User: The target is a DUF7674 domain-containing protein from Dyadobacter: MITQFQIIGLLKHELPKMNGKAYFSEIPRAFSSIHASIYCLSDFTRKNLESKHFKTARKCFALAEKIYLDGDIMVQLLIERVFIDSLILEKTIKGKNHLETLIPPVLQKIYLTHQEQISPSHT

The starting design is a 64-residue minibinder: VKEEIRQNKNALKMLKEELKELRKQLRKSSSGDDKIAYRKAIHSAEFHYDLTEEAIERLKKRLQ

Structure prediction before any mutation:
């Protein structure tokens, strides 16, 4: 089971090219850094989609799904409320079509549920 | 489940201390770039605190 304290190390190991120094402060084990690392993963995924780097974007989505499936409840909340919700709030027209086709099935259910809550299709 | 609740309650205590330190550093900062970084860290820690409270509530419901 993946705990929140393993996230930063896992991301550094699996995505060494992700540039998140601003999110990986010199305060190790800081909770703000754990939060920031999940946001950085979301931002990195979105930027790769926008740049049409689909192999990297698929790797990011697969990693997020693995973290969610193997995570404790706190890790699952971080994926739901930070990773997924950041994708909804910061998506652009340029990345929209690719985002909806590349999200893995487990995360897609969360995405659609939260999209309706954040941006309902009425006034 | 009881152990996970204990771990998250300890995390709330640690988050309170992290927020106190971050707010202290924001007040001491003289650089606009430093102020922006500390405000972002404070926002992240506050959001994390709220998520940790929600995690505890979901875990308590599993005991019912």
């Amino acid at each position: 089971m993946i705990t929140q304290f393993q996230i930063i190390g896992l991301l550094k190991h699996e995505l060494p090219k992700m540039n998140g120094k601003a999110y990986f402060s010199e305060i190790p084990r800081a909770f703000s850094s754990i939060h920031a690392s999940i946001y950085c993963l979301s931002d990195f995924t979105r930027k790769n989609l926008e740049s049409k780097h689909f192999k990297t974007a698929r790797k990011c989505f697969a990693l997020a799904e693995k973290i969610y499936l193997d995570g404790d409840i706190m890790v699952q909340l971080l994926i739901e409320r930070v990773f997924i919700d950041s994708l909804i709030l910061e998506k652009t027209i340029k990345g929209k079509n690719h985002l909806e086709t590349l999200i893995p099935p487990v995360l897609q259910k969360i995405y659609l549920t939260h999209q309706e809550q954040i941006s309902p299709s009425h006034t | 489940v009881k152990e996970e609740i204990r771990q998250n309650k300890n995390a709330l205590k640690m988050l309170k201390e992290e927020l106190k330190e971050l707010r202290k550093q924001l007040r001491k900062s003289s650089s606009g770039d430093d102020k922006i970084a500390y405000r972002k860290a404070i926002h992240s820690a506050e959001f994390h605190y709220d998520l940790t409270e929600e995690a505890i509530e979901r875990l308590k419901k599993r005991l019912q």

Where do they meet?

Expert: The binder's first helix lies against target Phe31, with binder Glu18 hydrogen-bonding to target Ser32 and nearby backbone. The second helix covers target His35 and a hydrophobic patch including Ile73, Met74, Leu77 and Leu78, and forms salt bridges with target Glu80 and Arg81. All structures and effects on binding here come from computation, not experiment.

User: What do the binder mutations Met14Leu, Phe47Gln and His48Thr do?

Expert: This variant is predicted to bind far worse. Positions 14 and 48 both lose target Phe31, which may contribute. Thr48 trades its other partners for target Ser32, and Gln47 keeps only target His35.

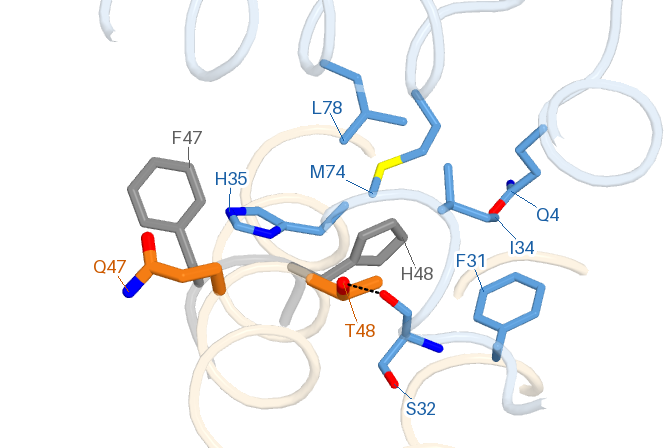
His48Thr and Phe47Gln near target Phe31, Ser32 and His35, with old side chains gray, new ones orange and target residues blue. These views use one predicted model apiece and draw its polar contacts as dashes; the description keeps to bonds found in a majority of the models.

User: What about Glu18Ile with Phe47Thr?

Expert: The pair is predicted to be very harmful. Isoleucine cannot make glutamate's hydrogen bonds to target Phe31 and Ser32, and finds no lasting partner. Thr47 retains only target His35.

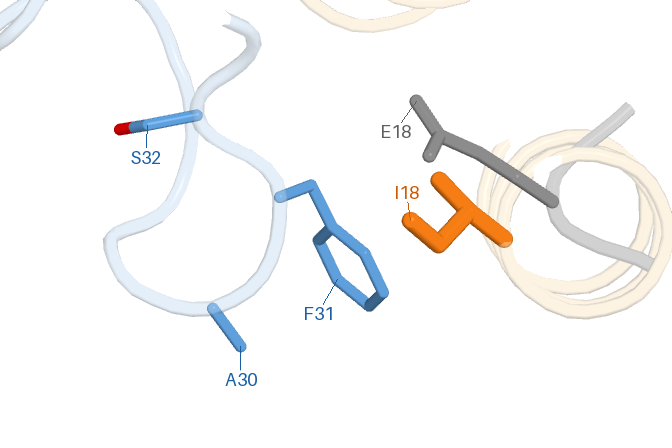
Glu18Ile beside target Ala30, Phe31 and Ser32.

User: And Leu15Tyr, Thr52Ile and Glu54Ala?

Expert: Much worse binding is predicted. Tyr15 still meets target Phe31 and Ile52 adds packing against target Phe31 and Met74, but Ala54 loses the salt bridge to target Arg81. That loss, or the added bulk, may outweigh the gains.

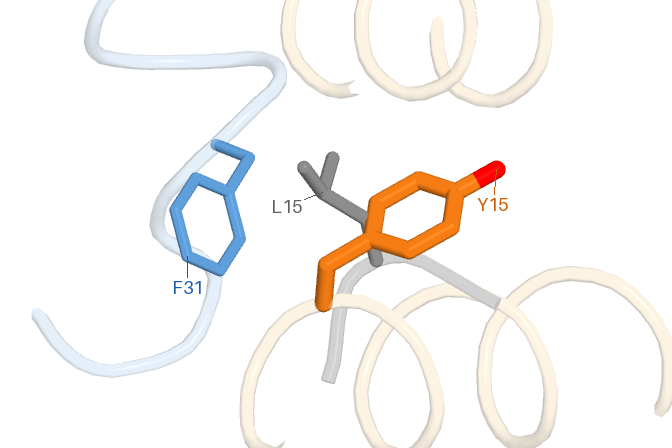
Leu15Tyr beside target Phe31.

User: How do Ala11Ile, Glu18Gln and Arg62Tyr fare?

Expert: They are predicted to be very harmful. The binder shifts, and its positions 11, 14, 15 and 18 all leave target Phe31. Gln18 keeps none of glutamate's hydrogen bonds despite its similar size, suggesting that charge matters. Position 62 stays peripheral.

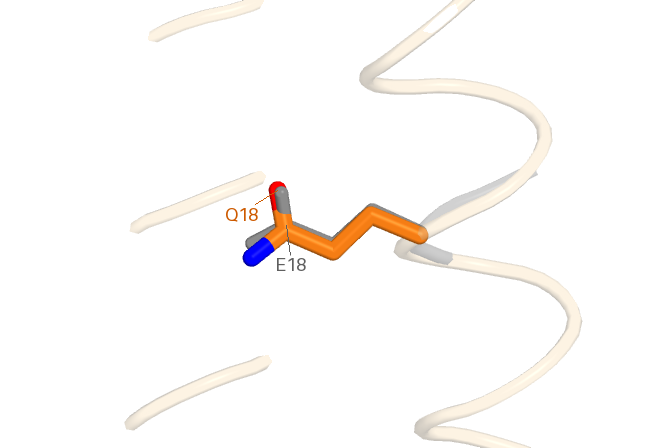
Glu18Gln, with the parent laid onto the new pose.

User: What happens with Leu22Pro, Ala45Leu and Ala55Met?

Expert: The variant is predicted to bind far worse, with no reliable placement on the target. The original residues only graze it, so their contacts explain little. Proline may disrupt the first helix, or the larger side chains may not fit.

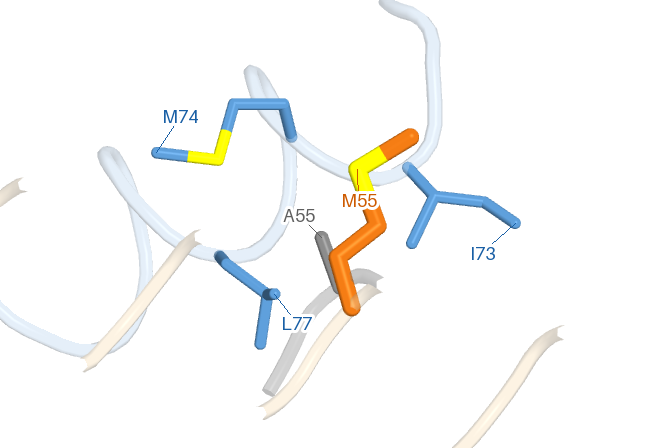
Ala55Met near target Ile73, Met74 and Leu77.

User: And Glu18Ile, Leu51Phe and Arg62Tyr?

Expert: These are predicted to be very harmful, leaving the binding arrangement uncertain. Glu18's hydrogen-bonding group is gone, and a rigid ring replaces the leucine lying against target Met74 and Arg81. Either could contribute.

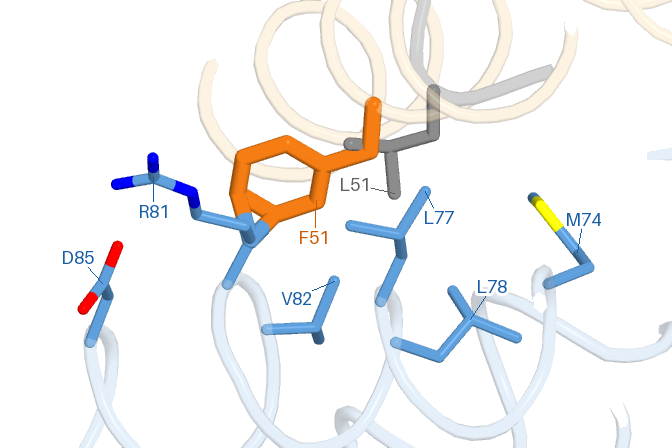
Leu51Phe near target Met74, Leu78 and Arg81.

User: What does Glu18Lys with Arg62Ile give?

Expert: Predicted binding is much worse. Lys18 touches target Phe31 without the old hydrogen bonds, plausibly because backbone NH groups at the start of a target helix favor a negative acceptor. Position 62 still only brushes target Ile73.

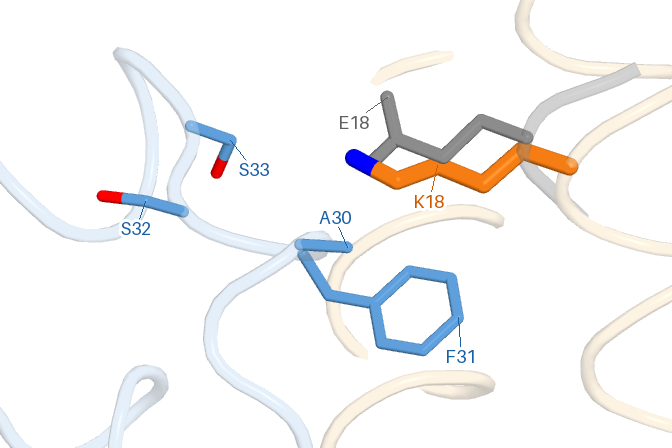
Glu18Lys beside target Ala30, Phe31 and Ser32.

User: How about Glu4Trp, Glu18Leu and Glu54Lys?

Expert: This set is predicted to be very harmful, and no dependable pose emerges. It removes the side chains that hydrogen-bond to target Ile73, Phe31 and Ser32, and makes the partner of target Arg81 positive.

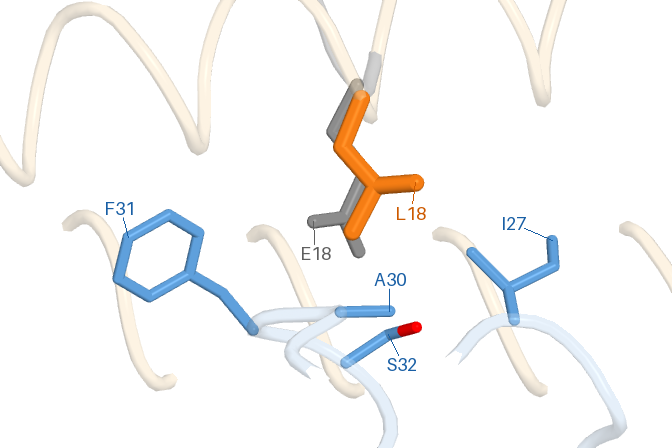
Glu18Leu laid onto the parent's pose, near target Ala30, Phe31 and Ser32.

User: And Ala11Asn with His48Gln?

Expert: The variant is predicted to bind better and becomes the parent. Asn11 stays against target Phe31. Gln48 gives up target Ile34, Met74 and Leu78, but keeps Gln4 and Phe31, meets His35 and adds a hydrogen bond to the Phe31 backbone. Its flexible amide may suit that spot, though neither mutation is tested alone.

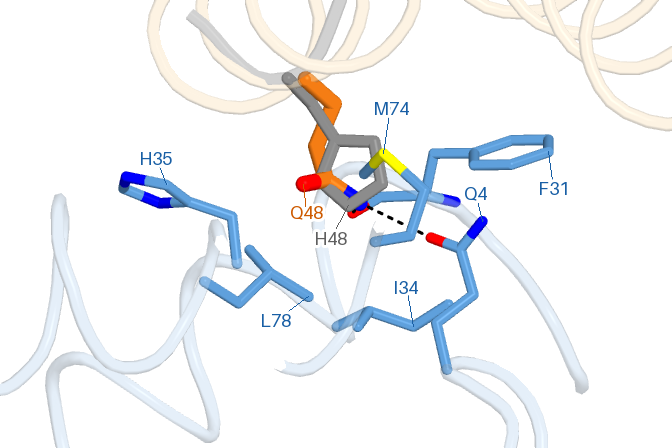
His48Gln among target Gln4, Phe31 and His35.

User: What do Leu15Met, Glu18Asp and Ala41Val do?

Expert: They are predicted to be very harmful, and the binder cannot be placed with confidence. Aspartate keeps the charge but may be too short to reach the target backbone. The other mutations, beside target Phe31 and Ser32, could also matter.

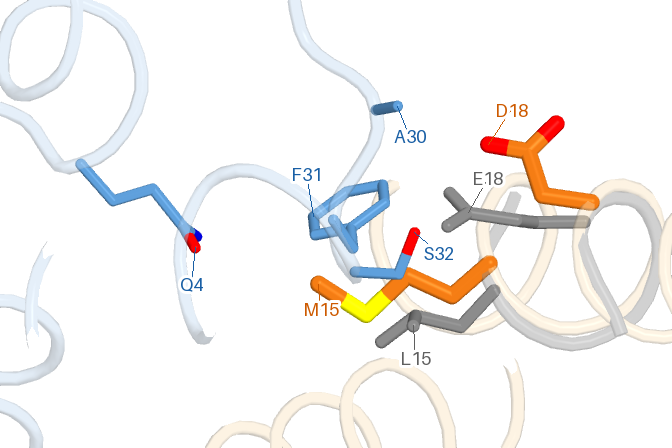
Glu18Asp and Leu15Met laid onto the parent's pose, near target Phe31 and Ser32.

User: What about Leu15Val, Gln25Glu and Phe47Val?

Expert: Together they are predicted to be helpful, making this the new parent. Val15 keeps target Phe31, while Val47 keeps target His35 but releases Arg81 and Val82. Glu25 only just reaches target Arg29. Binder Glu18 and Leu22 now rest against that arginine, and binder Ala37 against target Ile27, so closer engagement of this loop may explain the gain.

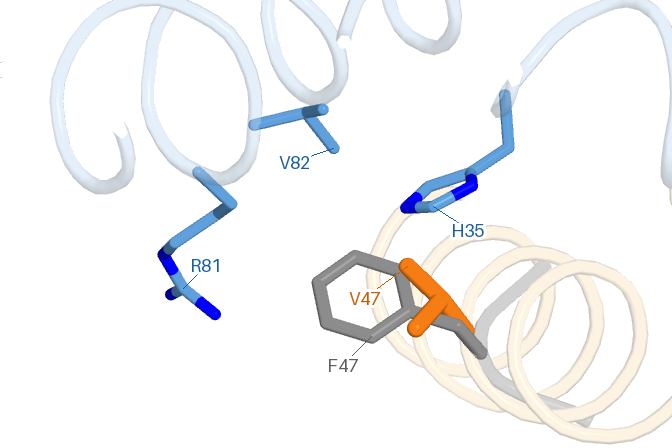
Phe47Val near target His35, Arg81 and Val82.

User: And Leu22Arg, Ser44Asp and Leu51Trp?

Expert: This variant is predicted to bind far worse. Arg22 loses target Arg29, and Asp44 loses target His35. Trp51 reaches more of the target, but the pose shifts and binder residues 11, 14 and 15 leave target Phe31, perhaps displaced by the large ring.

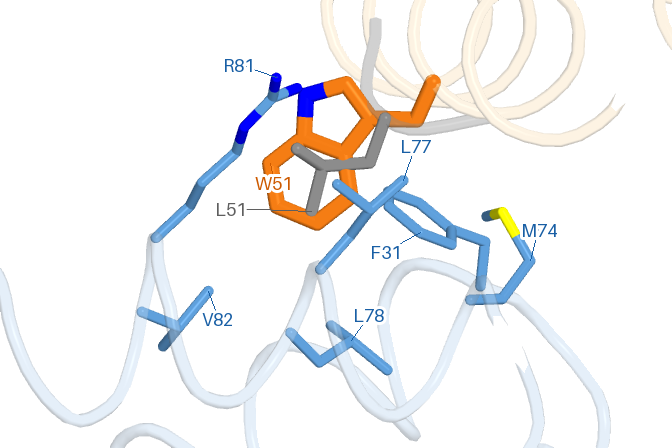
Leu51Trp among target Phe31, Met74, Leu78 and Arg81.

User: How does Glu25Asp with Gln48Met fare?

Expert: It is predicted to be harmless, binding about equally, so the parent stays. Asp25 forms a salt bridge with target Arg29. Met48 exchanges the backbone hydrogen bond for packing against target Ile34, Met74 and Leu78, while keeping Phe31 and His35. Gains and losses may cancel.

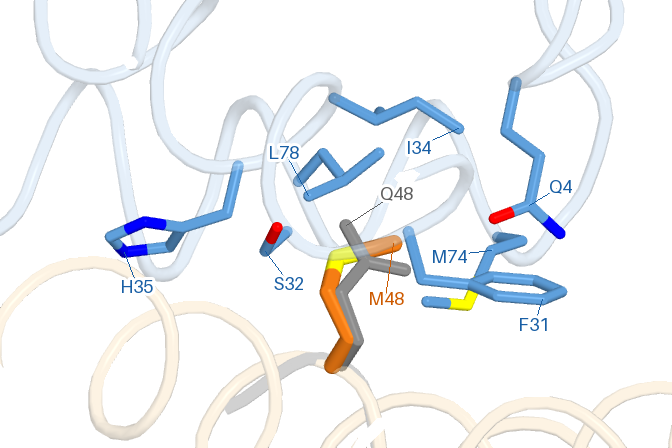
Gln48Met among target Phe31, Ile34, Met74 and Leu78.

User: And Ser44Thr with Gln48Trp?

Expert: Far worse binding is predicted. Thr44 loses the hydrogen bond to target His35, and Trp48 reaches the hydrophobic patch but loses target Phe31. Binder Glu18 gains a salt bridge to target Arg29 while losing its backbone hydrogen bonds, suggesting that bulk here disturbs the neighboring helix's grip.

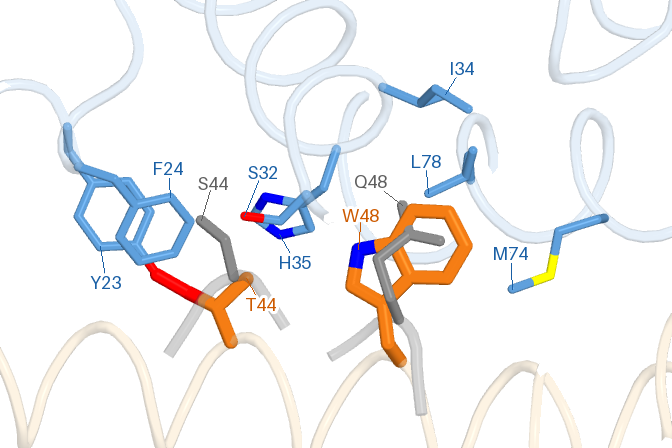
Gln48Trp and Ser44Thr near target Ser32, Ile34 and His35.

User: What happens with Glu18Arg and Ser44Glu?

Expert: They are predicted to be very harmful. Arg18 has no stable partner, Glu44 loses target His35, and the first helix slips off target Phe31. An acid at 44 apparently cannot replace the one at 18.

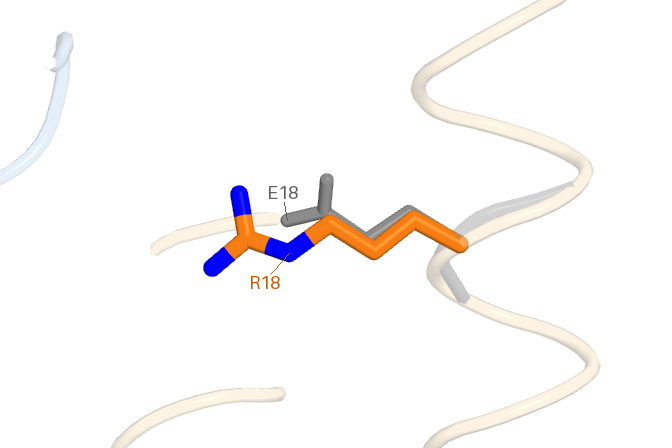
Glu18Arg, with the parent laid onto the new pose.

User: How about Ala37Asn, Ala55Asn and Arg58Asp?

Expert: The variant is predicted to bind much worse, without a trustworthy pose. Larger polar groups replace alanines lying against target Glu26, Ile27 and Ile73. Asp58 may also repel target Glu80, the arginine's salt-bridge partner.

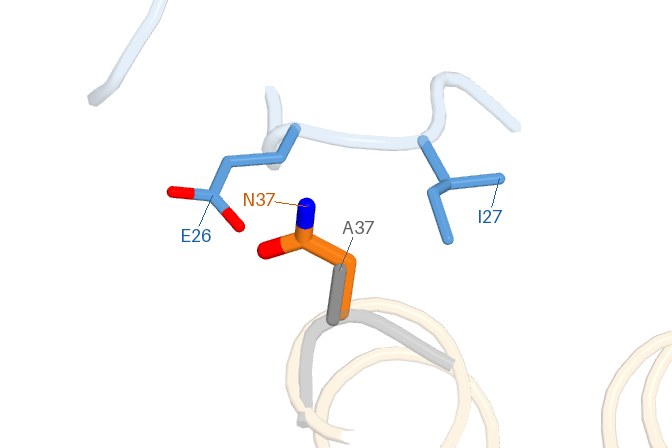
Ala37Asn laid onto the parent's pose, beside target Glu26 and Ile27.

User: And Asn8Asp, Glu25Leu and Gln48Arg?

Expert: These are predicted to be very harmful, with the complex unresolved. Positions 8 and 25 have little contact in the parent, so a long, charged Arg48 near target Phe31 and the hydrophobic patch is a plausible but unproven cause.

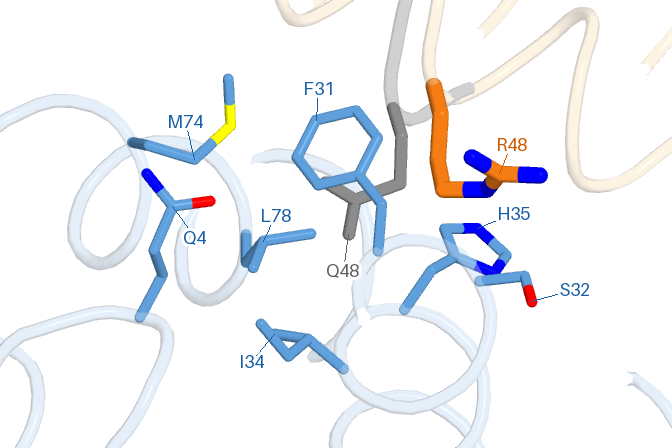
Gln48Arg near target Phe31, Ile34 and Met74.

User: What do Asn11Ala and Gln48His do?

Expert: Restoring these starting residues is predicted to be harmful. Both still touch target Phe31, but His48, though bonded to target Gln4, lacks glutamine's backbone hydrogen bond. This supports the Asn11 and Gln48 pair without separating their effects.

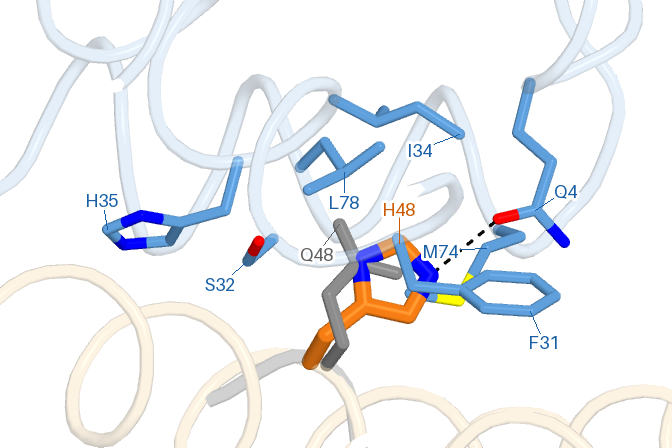
Gln48His among target Gln4, Phe31, Ile34 and Met74.

User: And Leu22Ala with Leu51Gly?

Expert: The variant is predicted to bind far worse and has no convincing placement. It removes leucines that lie against target Arg29 and against target Met74, Leu77, Leu78 and Arg81. Glycine may also weaken the second helix.

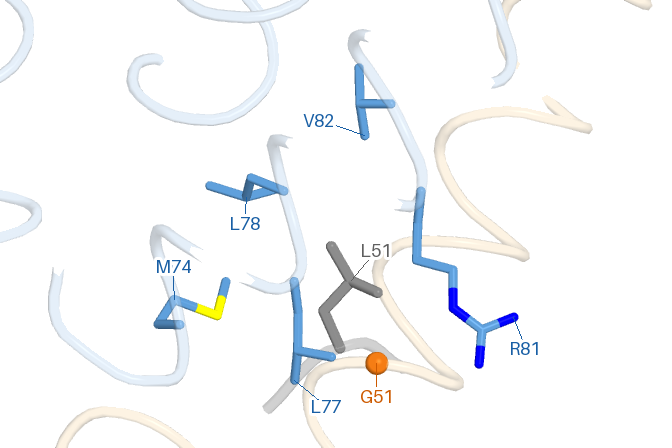
Leu51Gly near target Met74, Leu77, Leu78 and Arg81.

User: Which design comes out best?

Expert: The one carrying Ala11Asn, Leu15Val, Gln25Glu, Phe47Val and His48Gln. It is predicted to bind better than the start, with a confidently modelled interface: VKEEIRQNKNNLKMVKEELKELRKELRKSSSGDDKIAYRKAIHSAEVQYDLTEEAIERLKKRLQ

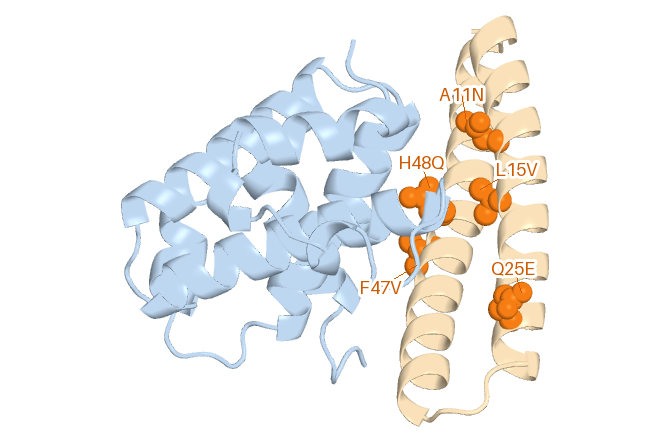
The final complex, with the target pale blue, the binder pale orange and mutated side chains as orange spheres.

User: What does this target want from a binder?

Expert: Because mutations come in groups, individual preferences are inferences. The predictions most consistently favor glutamate at binder position 18, hydrogen-bonded to the backbone of target Ala30, Phe31 and Ser32, with binder Asn11, Met14 and Val15 around target Phe31.

On the second helix, they favor Ser44 and a compact, nonpolar Val47 against target His35, a flexible glutamine or methionine at 48, and Leu51 on the hydrophobic patch. At the edges, binder Leu22, Ala37 and Tyr38 meet the target loop, binder Ala55 and Leu59 cover target Ile73, and binder Glu54 and Arg58 pair with target Arg81 and Glu80 respectively.

They disfavor replacing Glu18, putting threonine, tryptophan or arginine at 48, using aromatics or glycine at 51, placing acids at 44, and breaking those salt bridges.